# Editing an antibody against the netrin receptor UNC5B-like

The target is netrin receptor UNC5B-like isoform X1, from Neoptera.

Target sequence: MTLYLKKTFTSVPYSVSVETDRNVELRCLPPEGVPPPRVYWLRNNVPIEPDNNMIVSSEGNLLIGQARLQDTANYTCVAENVAAKRLSDPALLTVYGKFSFASITLLRYACMPRG

Starting antibody Fv, with heavy and light chains each numbered sequentially: VH: QVQLTESGPGLVAPSQSLSITCTVSGFSLSDIHVHWVRQPPGKGLEWLVVIDTNGSKYYNSALKSRLSISKDNSKSQVFLKMNSLQTDDTAMYYCARLTGDAYWGQGTTLTVSS VL: DIELTQSPATLSVTPGDSVSLSCRASQSVSSWLHWYQQKSHESPRLLIKYVSFLESGIPSRFSGSGSGTDFTLSINSVETEDFGMYFCQQSYSSPYTFGGGTKLEIK

Predicted starting complex, target first:
Amino acid sequence: MTLYLKKTFTSVPYSVSVETDRNVELRCLPPEGVPPPRVYWLRNNVPIEPDNNMIVSSEGNLLIGQARLQDTANYTCVAENVAAKRLSDPALLTVYGKFSFASITLLRYACMPRG
Amino acid sequence: QVQLTESGPGLVAPSQSLSITCTVSGFSLSDIHVHWVRQPPGKGLEWLVVIDTNGSKYYNSALKSRLSISKDNSKSQVFLKMNSLQTDDTAMYYCARLTGDAYWGQGTTLTVSS
Amino acid sequence: DIELTQSPATLSVTPGDSVSLSCRASQSVSSWLHWYQQKSHESPRLLIKYVSFLESGIPSRFSGSGSGTDFTLSINSVETEDFGMYFCQQSYSSPYTFGGGTKLEIK
């Protein structure tokens, strides 16, 4: 059995913007490798600890069940086996909230020139 | 602890409207989506509608013309209205959080009958 | 809307048997597939989220597998408390549809 991990990911995550409280899936299909690589994710270059809201699927995708403003970050997919470790380019997830009509009006007033 | 509690009229005549309320404790409505799901007696679960934290609304396409949803964050209440009721709208109606850890209310029964 | 088709509709077993329940989606739901148990006169109870992640407090005899369109809930050595209805549910896209259910009943 020849051990290897190719350099090129089959599919990489791409940057996306989502509203708060939405489902988010960042996709990653790792490079071909023997043995098959395991996949994990970095948030701003720090390994993510999975929890009830942030799960790495069996395919390697990062699932965020309920997007929060603090989830805005650069996410990197890592594929690793005994032969090598490969990192995708980071993908920016931007999580944003909607403004209410009252909040939009206040923001317009605050941004107006004062004269 | 998180709790969702439905309250509604129980019995309604055909062609009338349903109004039911979900009261939420343990979460702020600005932090969660609230879904409505119904279950006719002896049958499966049918998703109806969701209202997001920001007030955006998404409806079951088959029922969209008869449904409306709103909320009052200060009272921690979500309101479901369904118009033009028929006997096949008889069901248990639940409010629920369906993302992350799921939380379901106990449900409120609606019977549509002459 | 994404249709979830569960089979079989009814599964009659003796306590101690191991069983598998199927859920098939009309299009891919990736890993956004969840399993609920519902006993008579109770609200649904989440068993497994995201295909294979066991909810806290759920016995380890429950497990889930699959991806995309084909999913399986497995119960190893059914106990008397496990009888009831089982539903799959997808949260890939609104409307968050449910399968029609599988009734697990005593033989």

Every structure and every effect on binding described here is computed, and none has been measured.

## Round 1: What does light K49T do?

Result: The edit is predicted to weaken binding greatly, so the starting design remains the parent sequence. Light K49 is a framework residue just before CDR-L2 that only grazes target N52. With the shorter, uncharged threonine, the antibody has no reliable placement on the target. So faint a contact does not explain so large a loss.

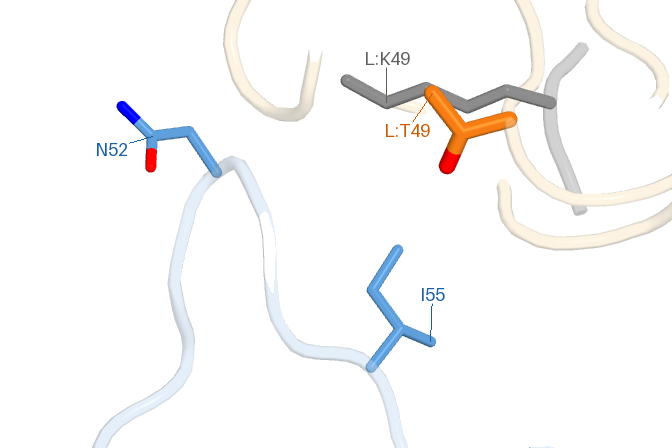
Light K49T near target N52 and I55, with the old side chain in gray, the new one in orange and target residues in blue. The close-ups each come from a single predicted structure, whose polar contacts are dashed; some don't hold up in repeat predictions, and the text doesn't count them.

## Round 2: How do heavy S56E and heavy D101H fare together?

Result: This variant is expected to be a weaker binder. In the parent sequence, heavy S56 in CDR-H2 hydrogen-bonds to target K98, and heavy D101 in CDR-H3 brushes target N52. Glutamate might seem a natural partner for lysine, but target E19 is also nearby and could repel it. The variant's pose is uncertain, and neither edit can be blamed individually.

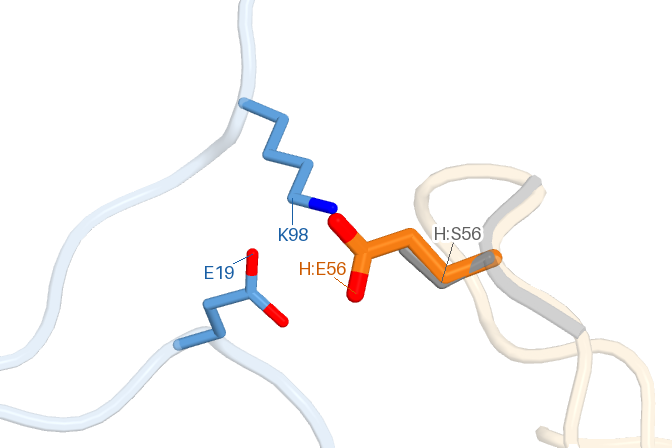
Heavy S56E beside target E19 and K98, with the variant overlaid on the earlier design's pose.

## Round 3: What happens with heavy H33K and light F53H?

Result: The pair is predicted to strengthen binding greatly, and both edits enter the parent sequence.

In CDR-H1, heavy H33 hydrogen-bonds to the side chain and backbone of target D21 and rests against target D21 and R22. Lysine keeps the bond to that backbone and lies against target D21 and Q66. A flexible, positive side chain plausibly suits this acidic spot.

In CDR-L2, histidine at light 53 preserves phenylalanine's contact with target I55, and its polar ring adds a hydrogen bond to the backbone of target V56. Elsewhere, heavy D101 settles against target N52. Because the edits arrive together, their contributions cannot be separated.

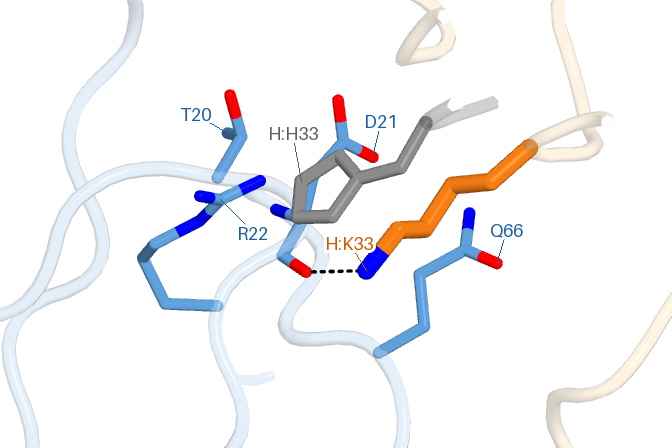
Heavy H33K among target T20, D21, R22 and Q66.

## Round 4: What is the effect of heavy S56N?

Result: Predicted binding is about the same, and the parent sequence keeps serine. Asparagine, also small, neutral and polar, maintains the hydrogen bond to target K98. Neighboring heavy N54 gains hydrogen bonds to target T20 and K98, while heavy K33 loses contact with target Q66 and light Y92 loses its backbone bond to target N23. These changes may cancel out.

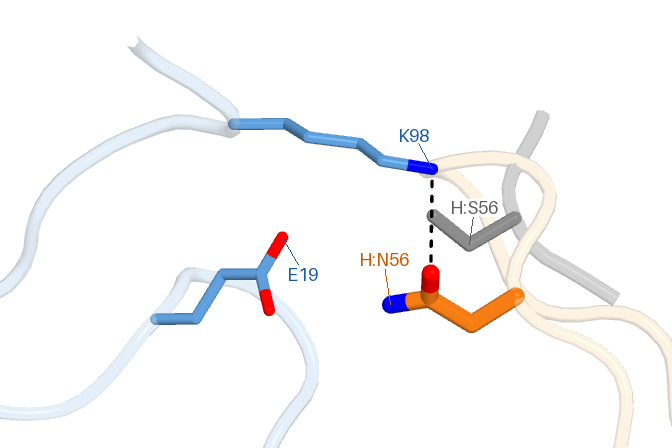
Heavy S56N next to target E19 and K98.

## Round 5: What follows from heavy N54D?

Result: A much weaker binder is expected. Heavy N54 in CDR-H2 leans on target K98, and the aspartate variant cannot be positioned with confidence. The two side chains have nearly the same shape, which points to charge. With target E19, target D21 and heavy D52 close by, another acid may be unwelcome despite the lysine.

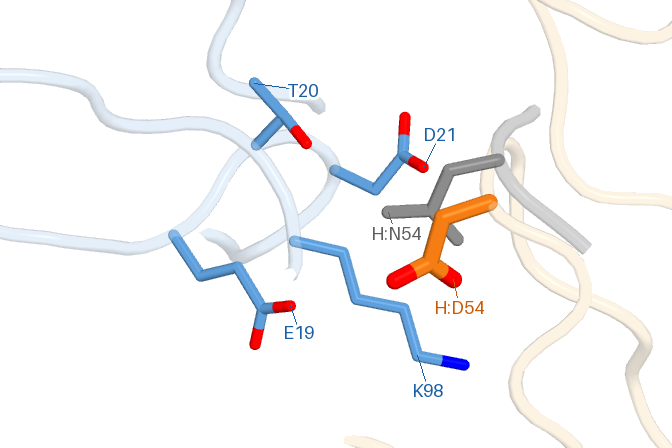
Heavy N54D superimposed on the earlier design's pose, with target E19, T20, D21 and K98.

## Round 6: What do heavy Y58L and light K49R do?

Result: Together they are predicted to weaken binding. At heavy 58 in CDR-H2, neither the parent sequence's tyrosine nor leucine makes lasting contact with the target. Light K49 hydrogen-bonds to target N52, whereas arginine bonds to that residue's backbone and presses against it.

Light S67 gains a hydrogen bond to target E59, but heavy S56 loses its bond to target K98. That loss may contribute, though it cannot be traced to either edit.

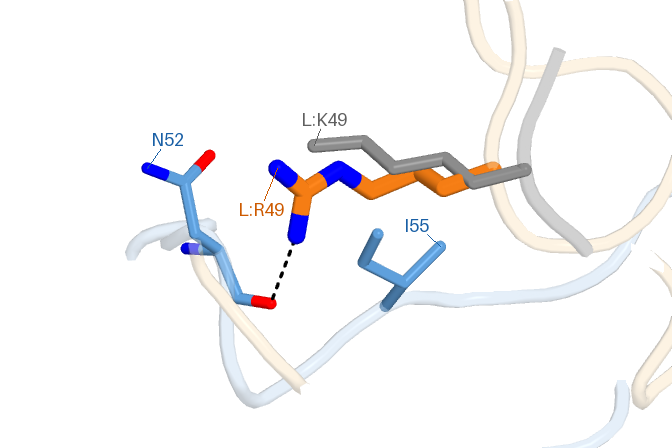
Light K49R alongside target N52 and I55.

## Round 7: How does heavy T53Q fare?

Result: Glutamine here is predicted to weaken binding sharply. Heavy T53 in CDR-H2 sits against target D21, hydrogen-bonding through its backbone and side chain. The longer glutamine bonds to the backbone of target T20 instead, and heavy K33 loses its hold on target D21 and Q66.

New contacts, from heavy R97 to target Q66 and from light W32 to target E25, apparently cannot compensate. Compact threonine seems to keep the antibody fitted around target D21.

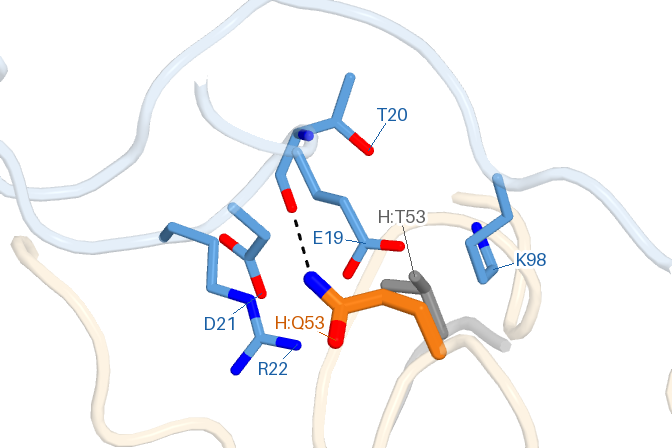
Heavy T53Q with target E19, T20, D21, R22 and K98, the old binder overlaid on the new pose.

## Round 8: What does light S52H change?

Result: The variant is expected to be a weaker binder. Light S52 in CDR-L2 has no persistent partner on the target, while the larger histidine reaches target S58 and hydrogen-bonds to it. The contacts leave the decline unexplained, a reminder that an added bond need not improve a design.

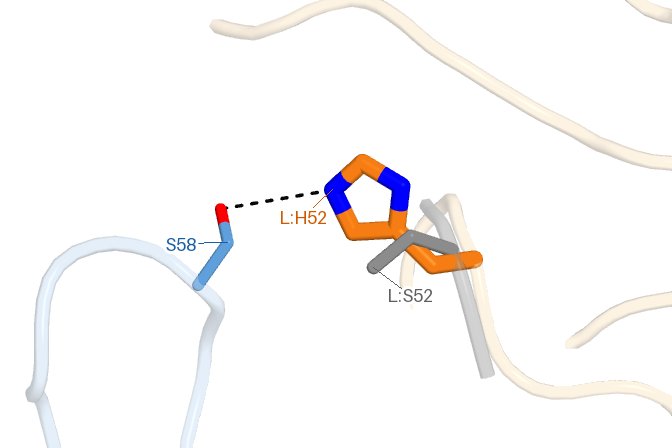
Light S52H and target S58.

## Round 9: What happens with light S30K?

Result: This edit is predicted to weaken binding greatly. Light S30 in CDR-L1 hydrogen-bonds to target E25, and lysine replaces that bond with a salt bridge. Across the interface, heavy S56 loses its bond to target K98. Perhaps the salt bridge fails to repay the cost of fitting a long, well-hydrated side chain where serine already reaches.

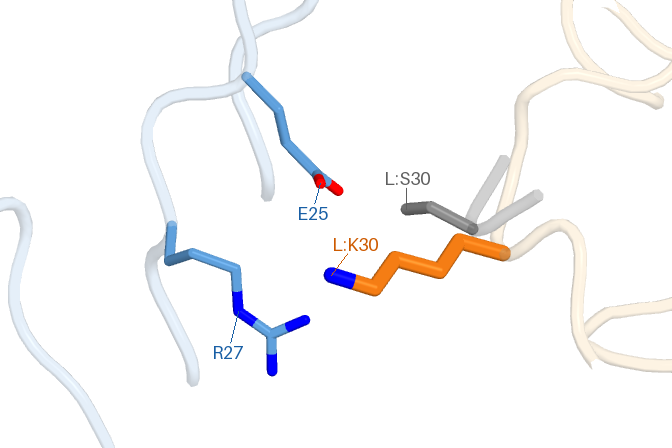
Light S30K near target E25 and R27.

## Round 10: How do heavy G100Y and light W32N combine?

Result: The outcome is expected to be a far weaker binder. Light W32 in CDR-L1 spreads across target N23, V24, L63, I64 and G65 and hydrogen-bonds to target E25. Asparagine is probably too small to cover that surface. Heavy G100 in CDR-H3 only skims target N52, but tyrosine there could add crowding. Either edit might explain why no dependable pose emerges.

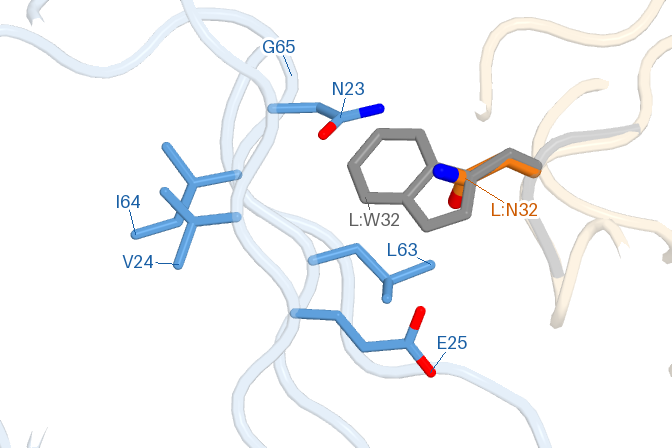
Light W32N overlaid on the earlier design's pose, with target N23, V24, E25, L63, I64 and G65.

## Round 11: What do light Y50F and light Y92R do?

Result: They are predicted to weaken binding severely. Light Y50 in CDR-L2 rests on hydrophobic target I55 and L63, and the backbone of light Y92 in CDR-L3 bonds to target N23. One edit removes a hydroxyl, and the other trades a ring for a positive charge. The variant's placement is too uncertain to show which matters.

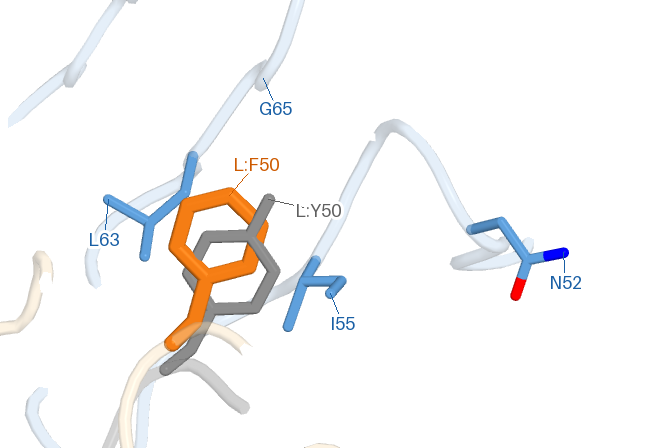
Light Y50F among target N52, I55, L63 and G65.

## Round 12: What is the effect of heavy K33R?

Result: A weaker binder is expected. Like lysine, arginine bonds to the backbone of target D21 and lies against target D21 and Q66. It also brings its positive charge close to target R22. Repulsion is a likely cost, suggesting that lysine's shorter reach and smaller tip fit better here.

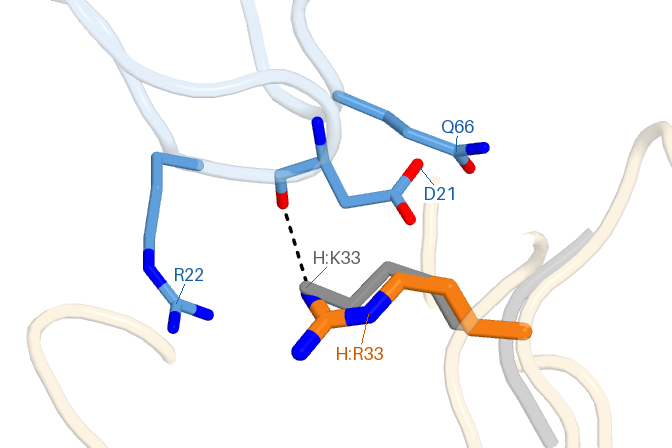
Heavy K33R beside target D21, R22 and Q66.

## Round 13: What follows from heavy T53H and light Y92D?

Result: The combination is predicted to weaken binding greatly. Heavy T53's hydrogen bonds to target D21 give way to a histidine that merely brushes target T20 and D21. At light 92, the backbone bond to target N23 fades to a glancing contact.

The antibody shifts. Light Y50 gains contact with target G65, but heavy D31 loses its bond to target Q66, and heavy K33 and D52 lose contacts with target D21. The disruption resembles round 7, although light Y92D may share responsibility.

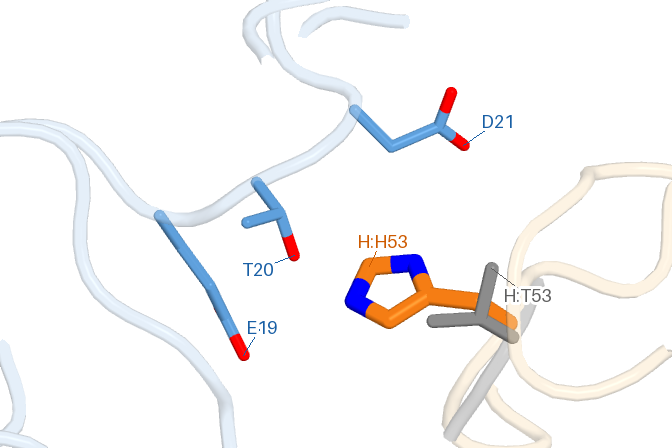
Heavy T53H with target E19, T20 and D21, the old binder superimposed on the new pose.

## Round 14: How do heavy D101E and light Y50F fare?

Result: This variant is expected to be a much weaker binder. In the parent sequence, heavy D101 touches and hydrogen-bonds to target N52, while light Y50 covers target I55 and L63. Both edits are chemically conservative, yet the variant lacks a trustworthy pose. Light Y50F also appears in round 11, hinting that the hydroxyl matters, but neither round isolates it.

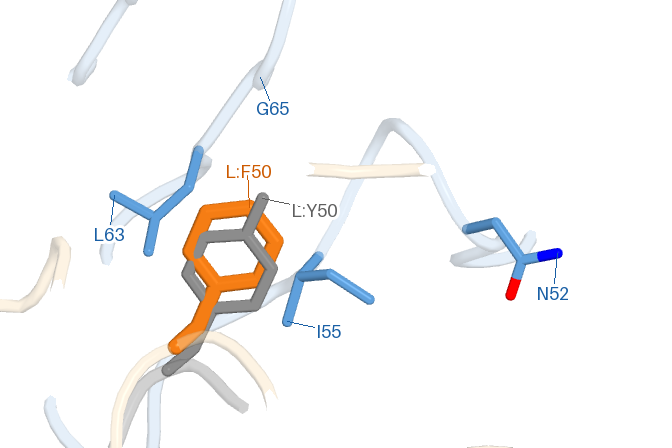
Light Y50F shown with target N52, I55, L63 and G65.

## Round 15: What does heavy I32Q do?

Result: The edit is predicted to strengthen binding, and it joins the parent sequence. Heavy I32 in CDR-H1 only grazes target Q66, and glutamine makes similarly faint contact with target Q66 and R68. Heavy K33 stops resting against target Q66, as does heavy D101 against target N52. A polar amide may suit these polar neighbors, but the contacts do not account for the gain.

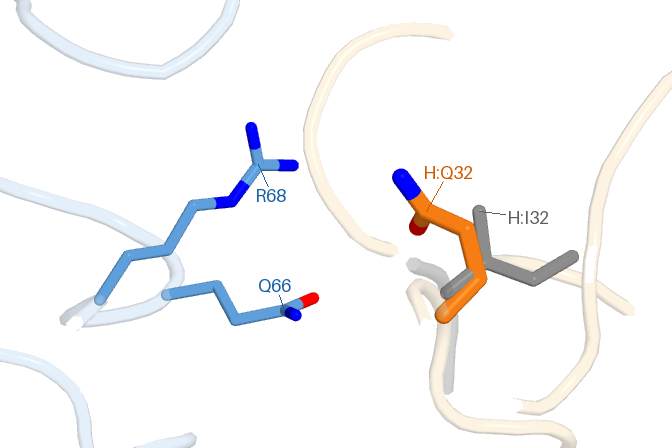
Heavy I32Q near target Q66 and R68.

## Round 16: What happens with light S91H?

Result: Binding is predicted to stay about level, and the edit is not kept. Light 91 in CDR-L3 bonds to target N23 through its backbone with either side chain, which probably explains the tolerance. Heavy K33 regains contact with target Q66 without evident benefit.

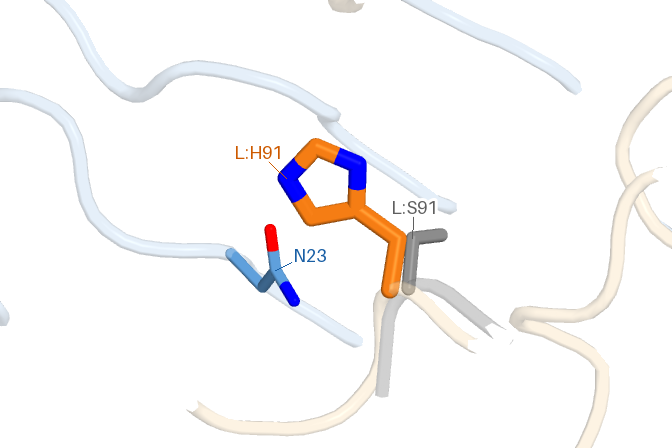
Light S91H beside target N23.

## Round 17: What does heavy D31E change?

Result: Expected binding is essentially unchanged, so the parent sequence keeps aspartate. Heavy 31 in CDR-H1 uses its backbone to hydrogen-bond to target Q66. Glutamate preserves that bond and the negative charge, and its extra length seems to matter little.

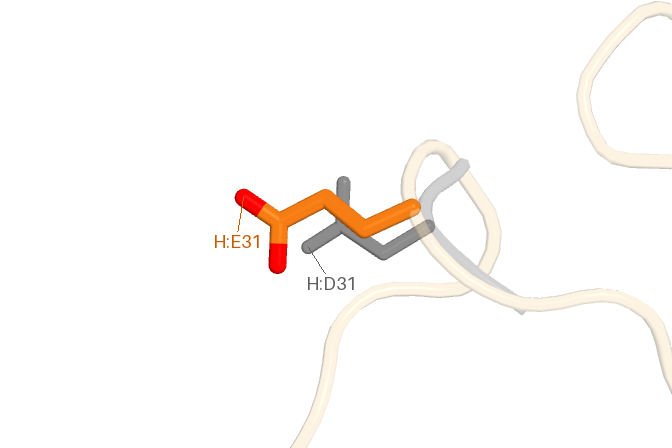
Heavy D31E, with no target residue close enough to draw.

## The final design

The best design carries heavy I32Q, heavy H33K and light F53H. It is expected to be a much stronger binder than the starting antibody, and its interface is modelled with confidence.

Final sequence: VH: QVQLTESGPGLVAPSQSLSITCTVSGFSLSDQKVHWVRQPPGKGLEWLVVIDTNGSKYYNSALKSRLSISKDNSKSQVFLKMNSLQTDDTAMYYCARLTGDAYWGQGTTLTVSS VL: DIELTQSPATLSVTPGDSVSLSCRASQSVSSWLHWYQQKSHESPRLLIKYVSHLESGIPSRFSGSGSGTDFTLSINSVETEDFGMYFCQQSYSSPYTFGGGTKLEIK

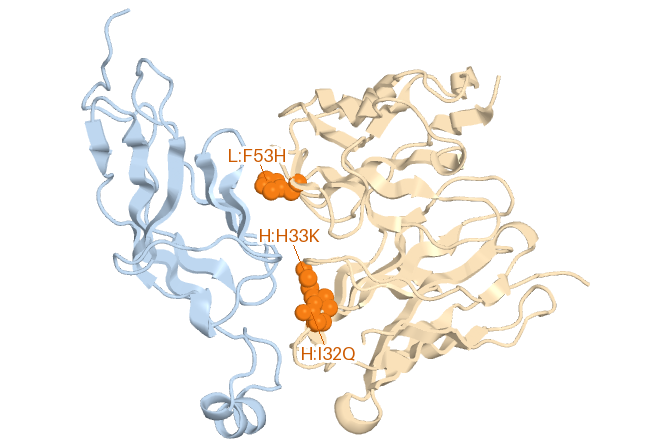
The whole final complex, with the target in pale blue, the binder in pale orange and side chains that differ from the start as orange spheres.

## What this target wants from a binder

The predictions favor a heavy chain fitted closely around target D21, with compact threonine at heavy 53 and lysine rather than arginine at heavy 33. Target K98 is best met by small, neutral polar residues: asparagine at heavy 54, and serine or asparagine at heavy 56. Glutamine is preferred to isoleucine at heavy 32, while heavy T99 rests against target G65 and Q66.

On the light chain, the favored design lays aromatic rings over the target: light W32 across the patch around target V24 and L63, and light Y50 and H53 on target I55. The evidence for these rings comes only from paired edits. Single edits support keeping serine at light 30 and lysine at light 49. Heavy 31 and light 91 bond through their backbones and tolerate the replacements tried.

The predictions argue against acids at heavy 54 and possibly heavy 56, larger side chains at heavy 53, and lysine at light 30 or histidine at light 52, however attractive their new contacts look.